The starting design is a 124-residue nanobody that sits against a mostly helical surface of Protein TANC1-like from Percomorphaceae, touching it with all three CDR loops. The target sequence may be just one domain of that protein.

Target: MATSKPDILIILLQKLMEEGNLLYKKGKMKEAAQRYQYALRKFPREGFGDDLKAFKDLRVSLYLNLSRCRRKTNVSPSLSVPQTVLCF

Starting nanobody: QVQLVESGGGLVQAGGSLTLSCVASGRTFGRLNMGWFRQAPGKEREFVAAISGVGGTTNYADSVKGRFTISRDDAKNTVYLQMNSLKPEETAVYYCAAGYVYNGVWRPEEASYWGQGTQVTVSS

Structure prediction before any mutation:
């Protein structure tokens, strides 16, 4: 097994975050938020295993970036950041 | 667990050059974003440069743009910082950092792993 499903997913999440970040840098906050939100829907429910730190760090950053986007667009965030994500 | 080991620090005259290296442990080096921070005595640790694992995107602190170059060699699990035209105010401990998140300009709390640091001293 040369490539695992967690490796593929981690790379996808990193790419989606970077695409969102580029949109954010261009001032396209709504599109950036949509990209971050899409990435958040791709996380596995469980089975992180040895990749726990990678998934936790990515999830925390995506939530924070999404929240920043929504504050910039004056949209009240309906998405809350779980306490365990912040305490990681 | 990722371990980072820096090398290449030392004493250099103002206007001189140094290359820092950081070797990372782990077969997943390509998933790691790598970066350099520095901390002068009595100051907070500050971002210098970063390079993403995906796409190889680079970012630099404004104070070093055009003089410093970050690069990576995934075959050697190594990130490099080429520092040219060094100034005395760049005297600091330089730290290698790694993480899975890349937002361009890192804050220290966003890094997941740190090296022990390498001293760079730029004399007048």
């Amino acid at each position: 097994m040369a490539t695992s499903k967690p490796d593929i997913l981690i790379i996808l999440l990193q790419k989606l975050m970077e695409e969102g970040n580029l949109l954010y840098k261009k001032g396209k906050m709504k599109e950036a938020a949509q990209r971050y939100q899409y990435a958040l829907r791709k996380f596995p429910r469980e089975g992180f295993g040895d990749d726990l730190k990678a998934f936790k760090d990515l999830r925390v950053s995506l939530y924070l970036n999404l929240s920043r986007c929504r504050r910039k667009t004056n949209v009240s965030p309906s998405l809350s950041v779980p306490q365990t994500v912040l305490c990681f | 667990q990722v371990q980072l080991v820096e090398s290449g620090g030392g004493l250099v005259q103002a206007g001189g050059s140094l290359t820092l290296s950081c070797v990372a442990s782990g077969r997943t080096f390509g998933r790691l974003n790598m970066g350099w921070f520095r901390q002068a005595p009595g100051k907070e640790r500050e971002f210098v440069a970063a390079i993403s694992g995906v796409g190889g995107t680079t970012n630099y602190a404004d104070s070093v743009k055009g003089r410093f170059t970050i690069s990576r060699d995934d075959a050697k699990n190594t990130v490099y910082l080429q520092m040219n035209s060094l100034k005395p105010e760049e005297t600091a401990v330089y730290y290698c950092a790694a993480g899975y998140v890349y937002n361009g300009v890192w804050r220290p709390e966003e890094a997941s792993y740190w090296g022990q640091g390498t001293q760079v001293t730029v004399s007048s």

Numbering runs sequentially along each chain and follows no antibody scheme. Every structure here is a computed model, and every binding outcome is a prediction rather than a measurement.

In CDR1, Arg31 forms salt bridges with target Asp7 and Asp51, while Val54 in CDR2 rests against target Gln14 and Lys15. CDR3 covers the most ground. Its Tyr100 lies against target Lys53 and Ala54, Val101 nestles among target Met17, Asp57, Leu58 and Ser61, and Asn103 hydrogen bonds to target Asn21, Ser61 and Asn65. Binder Tyr100 and Tyr102 also make backbone hydrogen bonds to target Gln14 and Asn21, respectively.

Round 1 changes the binder by V54I and G99T, with no net effect on predicted binding. The longer Ile54 trades target Gln14 and Lys15 for Ile11, and CDR3 position 99 has no stable contact before or after. Binder Asn103 gains a hydrogen bond to target Glu18, but CDR3 loses its bonds to target Asn21 and Ser61. The starting design remains the running best.

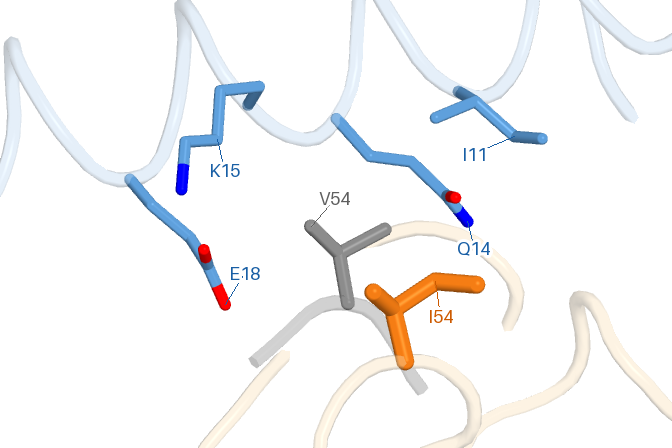
V54I with target Ile11, Gln14, Lys15 and Glu18, showing the old side chain in gray, the new one in orange and the target residues in blue. Throughout, dashed lines are the polar contacts of just the one model drawn; only those that persist from model to model count as bonds in the text.

In round 2, Y100F with S112T is predicted to leave binding unchanged. Phe100 keeps the tyrosine's contacts without its hydroxyl. Later in CDR3, Thr112 touches target Lys53 and hydrogen bonds to Asp57 just as serine does, which makes sense for another small alcohol. Neither mutation is kept.

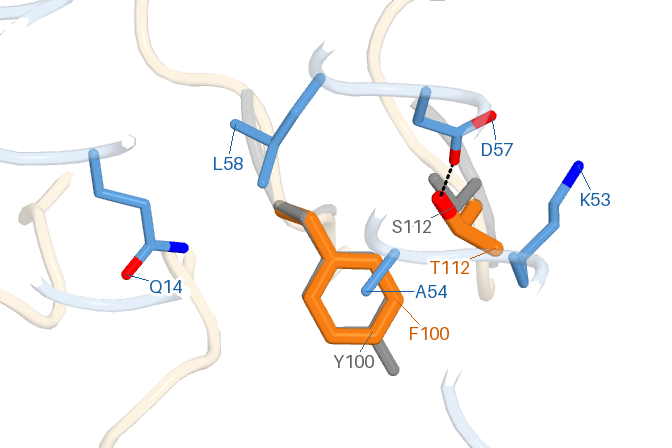
Y100F and S112T with target Gln14, Lys53, Ala54, Asp57 and Leu58.

Round 3's Y100L and N103S mutations severely compromise predicted affinity. They remove the ring beside target Lys53 and Ala54 and shorten the side chain that reaches target Asn21, Ser61 and Asn65. The variant cannot be placed reliably on the target, so there are no new contacts to interpret, and it is dropped.

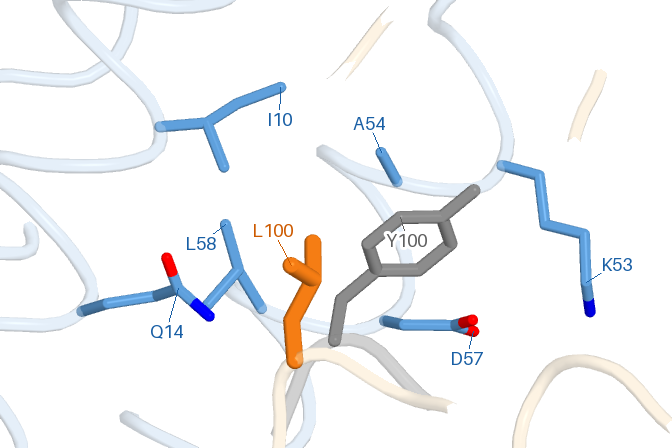
Y100L with target Ile10, Gln14, Lys53, Ala54, Asp57 and Leu58.

Round 4 brings G55L and A111V, and the prediction is an improvement over the running best. Gly55 in CDR2 has no steady contact, whereas leucine packs against target Glu18. Nearby, binder Ser52 and Thr57 gain hydrogen bonds to that glutamate, and Val54 reaches target Ile11. Glutamate suits this combination, with methylenes to pack against and a carboxylate to accept hydrogen bonds. CDR3 position 111 makes no lasting contact either way, so leucine is the likelier cause, though it is not tested alone. Both mutations carry forward.

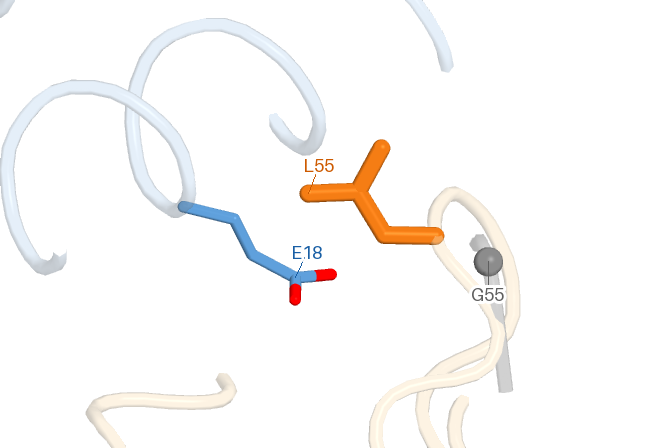
G55L with target Glu18.

For round 5's L55R and Y100V variant, the modelled strength of binding holds steady. Arg55 only grazes target Glu18 and Glu19, forming no salt bridge despite its charge. Val100 keeps the backbone bond to target Gln14 and touches Ala54 and Leu58, while CDR1 gains contacts with target Asp7 and Ile10. Gains there may offset losses in CDR2, and the running best stays.

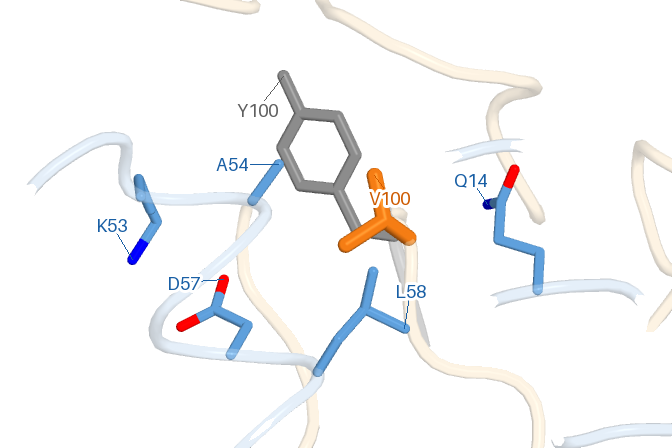
Y100V with target Gln14, Lys53, Ala54, Asp57 and Leu58.

Round 6 tries G99R and N103S, and predicted affinity is maintained. Arg99 finds no steady partner, and Ser103 gives up the hydrogen bonds to target Asn21, Ser61 and Asn65. Those bonds may be worth less than they appear, since polar groups must shed water to form them. Their loss alone therefore seems unlikely to explain round 3. The pair is not kept.

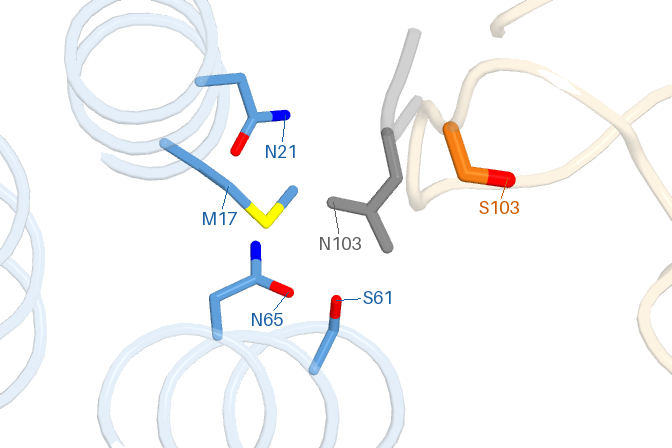
N103S with target Met17, Asn21, Ser61 and Asn65.

Round 7 alters the binder by T28A and Y102S, and predicted binding is impaired. CDR1 position 28 just brushes target Asp7 in both forms. Ser102 keeps the backbone bond to target Asn21 and adds contact with Glu18, so the contacts offer no clear reason for the decline. Losing a large, partly hydrophobic side chain may matter.

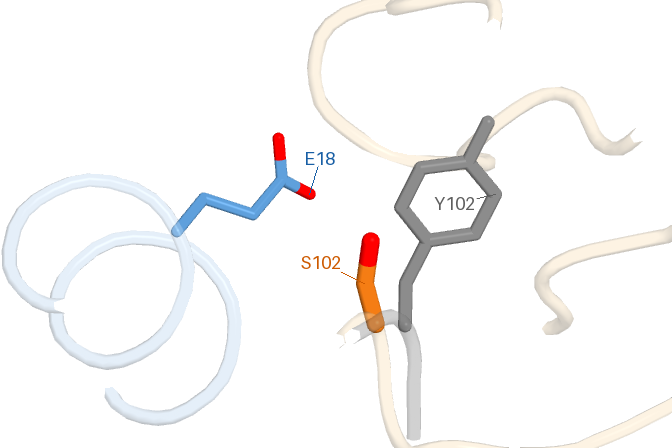
Y102S with target Glu18.

In round 8, V54I with Y100F is predicted to weaken binding. Ile54 leaves target Ile11 for packing and a backbone bond at Glu18, while binder Thr57 loses its bond to that glutamate. Phe100 exchanges target Lys53 for Ile10 and Leu58. Each mutation appeared in a neutral pair on the starting design, so their effects may depend on the surrounding sequence.

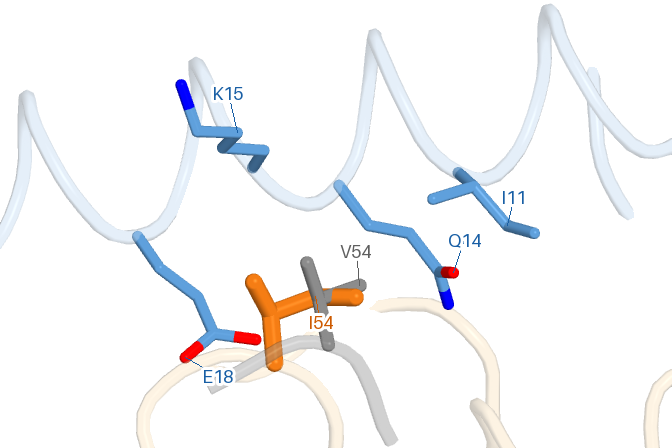
V54I with target Ile11, Gln14, Lys15 and Glu18.

Round 9's Y100F and G104R mutations compromise computed affinity. Phe100 holds on to target Gln14 and Ala54 but loses Lys53, and position 104 has no steady contact as either residue. Replacing a flexible glycine could strain CDR3, though the two effects cannot be separated. The round 4 design is still the running best.

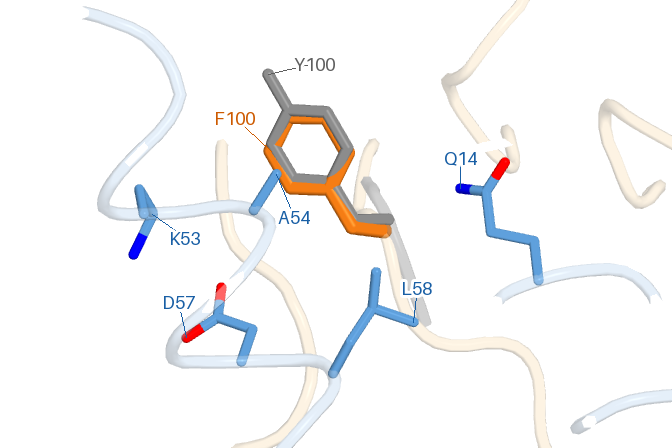
Y100F with target Gln14, Lys53, Ala54, Asp57 and Leu58.

Round 10 puts R27K and N33H into CDR1, with no predicted departure from the running best. Arg27 lies against target Asp50 and forms a salt bridge with it, whereas lysine keeps the charge but hardly reaches. His33, like the asparagine it replaces, only skims the target. That particular salt bridge seems dispensable, and neither mutation is adopted.

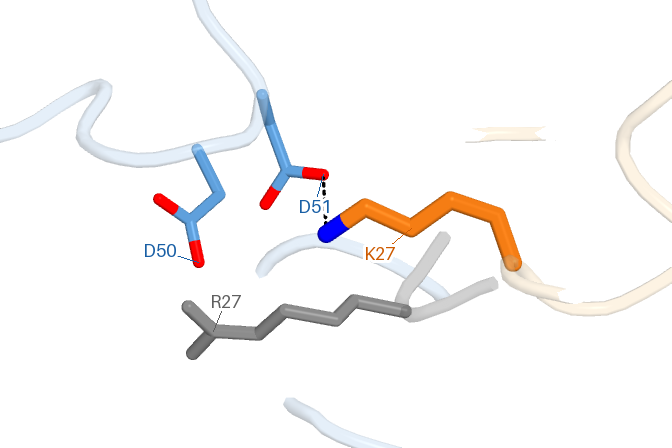
R27K with target Asp50 and Asp51.

For round 11's L55I variant, the expected strength of binding persists. Isoleucine covers target Glu18 as leucine does, suggesting that either branched hydrophobe will serve. Binder Thr57 loses its bond to target Glu18 at no evident net cost. Leu55 stays.

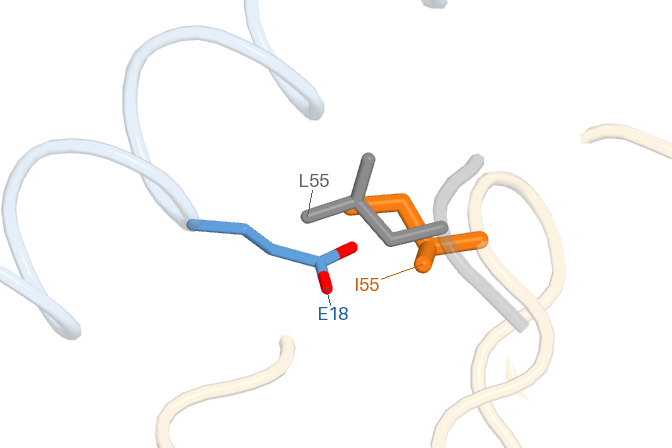
L55I with target Glu18.

Round 12 tests V101F and S112E, and modelled affinity is maintained. The nanobody shifts, with the bulkier Phe101 leaving target Asp57 and Leu58 for Val60 and Leu64 while still touching Ser61. Glu112 moves off target Lys53 and sits beside Asp57, an awkward pairing of negative charges. Binder Phe29 gains packing on target Asp7 and Ile10, but hydrogen bonds to target Gln14, Glu18 and Asn21 are lost. It looks like an even trade and is not kept.

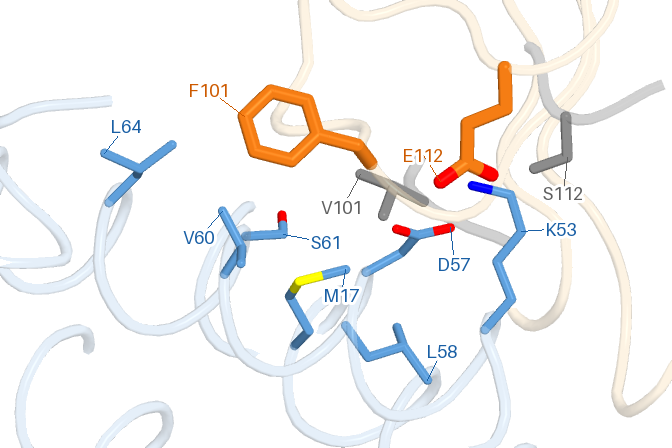
V101F and S112E with target Met17, Lys53, Asp57, Leu58, Val60, Ser61 and Leu64.

Round 13 changes the binder by S52N and Y113I, and what follows is weaker predicted binding. Asn52 still hydrogen bonds to target Glu18, but binder Thr57 no longer does. At the end of CDR3, Ile113 loses the tyrosine's faint contact with target Lys53. The larger amide may fit less well than serine beside the glutamate, although either mutation could be responsible.

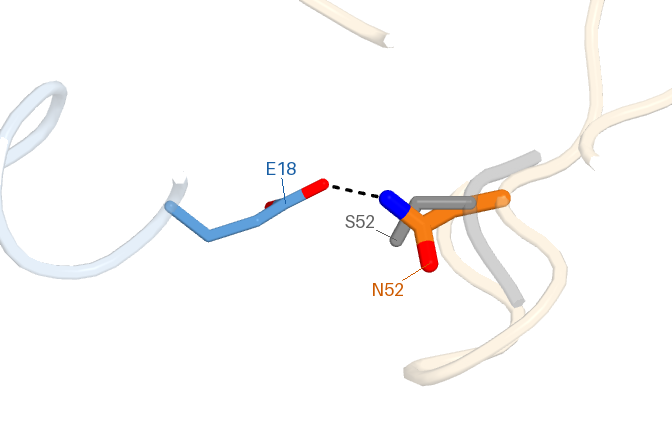
S52N with target Glu18.

In round 14, S52N with Y102V is predicted to weaken binding. This time Asn52 loses the hydrogen bond to target Glu18. Val102 keeps the backbone bond to target Asn21 and presses against Gln14 and Glu18, possibly disturbing the patch that CDR2 uses. Both pairs containing S52N fare worse, which casts suspicion on it without isolating it. The round 4 design stands.

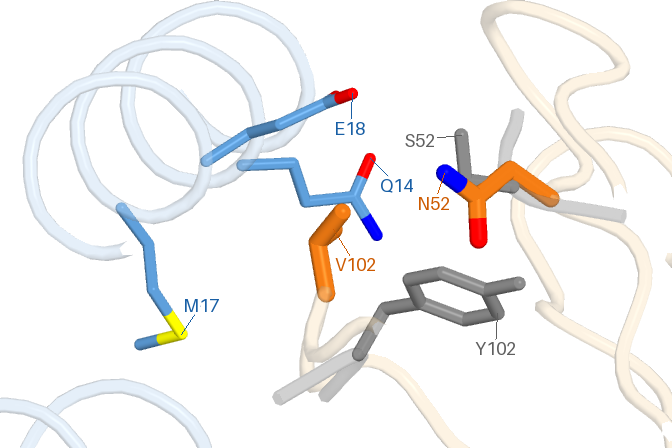
Y102V and S52N with target Gln14, Met17 and Glu18.

Round 15's F29S and Y100N mutations boost predicted affinity. Phe29 has no stable contact in the running best, whereas serine hydrogen bonds to target Asp51, and neighbouring binder Gly30 gains a backbone bond to target Asp7. A small hydrogen bond donor plausibly suits this acidic patch better than an aromatic ring. Asn100 lets go of target Lys53 but preserves the backbone bond to Gln14 and the contact with Ala54. In CDR2, Val54 gains a backbone bond to target Glu18 as Thr57 loses its own bond. The pair shares the credit and becomes part of the running best.

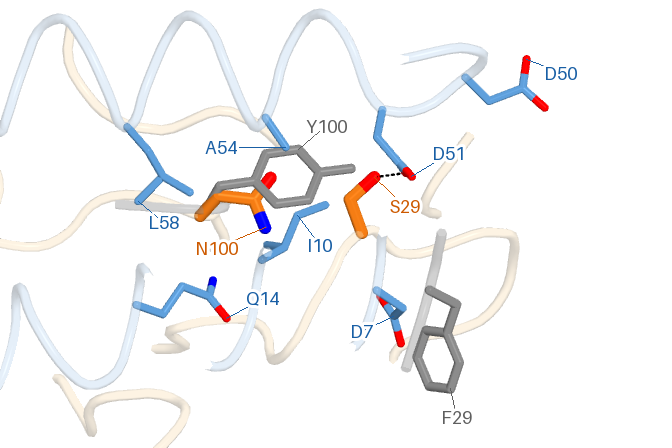
Y100N and F29S with target Asp7, Ile10, Gln14, Asp50, Asp51, Ala54 and Leu58.

Round 16 makes the single mutation Y102M, a predicted improvement over the running best. Both residues make the same backbone bond to target Asn21, so the contacts do not explain the gain. Unlike serine and valine at this position, methionine does not settle against target Glu18, and its long, flexible side chain may suit the loop better than tyrosine's ring. It carries forward.

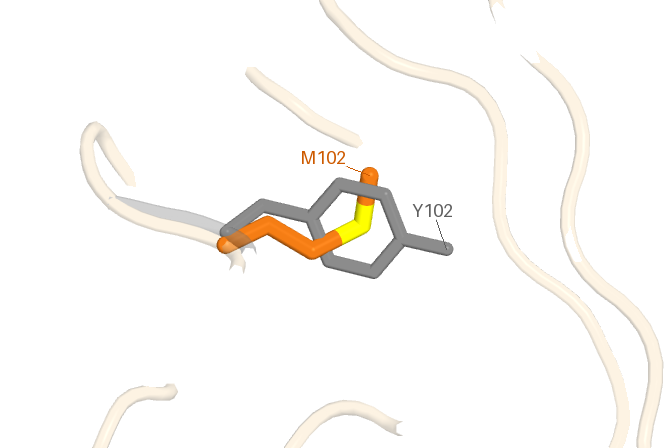
Y102M, with no target residue near enough to be drawn.

For round 17's R27F variant, the computed strength of binding shrinks. In the running best, Arg27 now forms a salt bridge with target Asp51. Phenylalanine finds no steady contact, and binder Ser29 loses its hold on that aspartate too. Given that lysine was tolerated in round 10, a positive charge near this acidic loop probably helps. Arg27 stays.

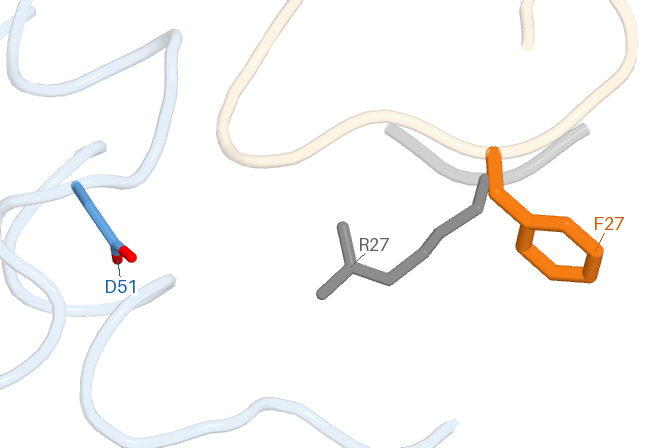
R27F with target Asp51.

The overall best is the round 16 design, which carries F29S, G55L, Y100N, Y102M and A111V. It is predicted to bind far better than the start, with moderate confidence in the modelled interface.

Final nanobody: QVQLVESGGGLVQAGGSLTLSCVASGRTSGRLNMGWFRQAPGKEREFVAAISGVLGTTNYADSVKGRFTISRDDAKNTVYLQMNSLKPEETAVYYCAAGNVMNGVWRPEEVSYWGQGTQVTVSS

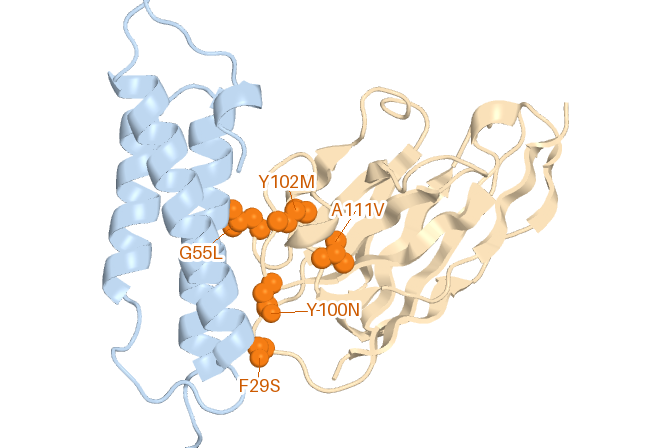
The whole final complex, with the target in pale blue, the binder in pale orange and the side chains that differ from the start as orange spheres.

Against this target, the predictions favor a polar, positive CDR1 facing the acidic residues. Binder Arg27 and Ser29 hold target Asp51, while backbone bonds link binder Gly30 and Arg31 to target Asp7 and Gln14. In CDR2 they favor surrounding target Glu18 with a small hydrogen bond donor at 52, valine at 54 and a branched hydrophobe such as leucine or isoleucine at 55.

CDR3 holds target Gln14 and Asn21 through backbone bonds at positions 100 and 102, where asparagine and methionine are favored and no aromatic ring is needed. Binder Val101 supplies hydrophobic packing near target Met17 and Leu58, and binder Asn103 supplies hydrogen bonds, though each was replaced in a neutral pair.

The clearest thing to avoid, according to the predictions, is trading the charge at binder position 27 for phenylalanine. On the less direct evidence of paired mutations, they also argue against asparagine at 52, serine or valine at 102, Y100F combined with V54I or G104R, and especially Y100L together with N103S.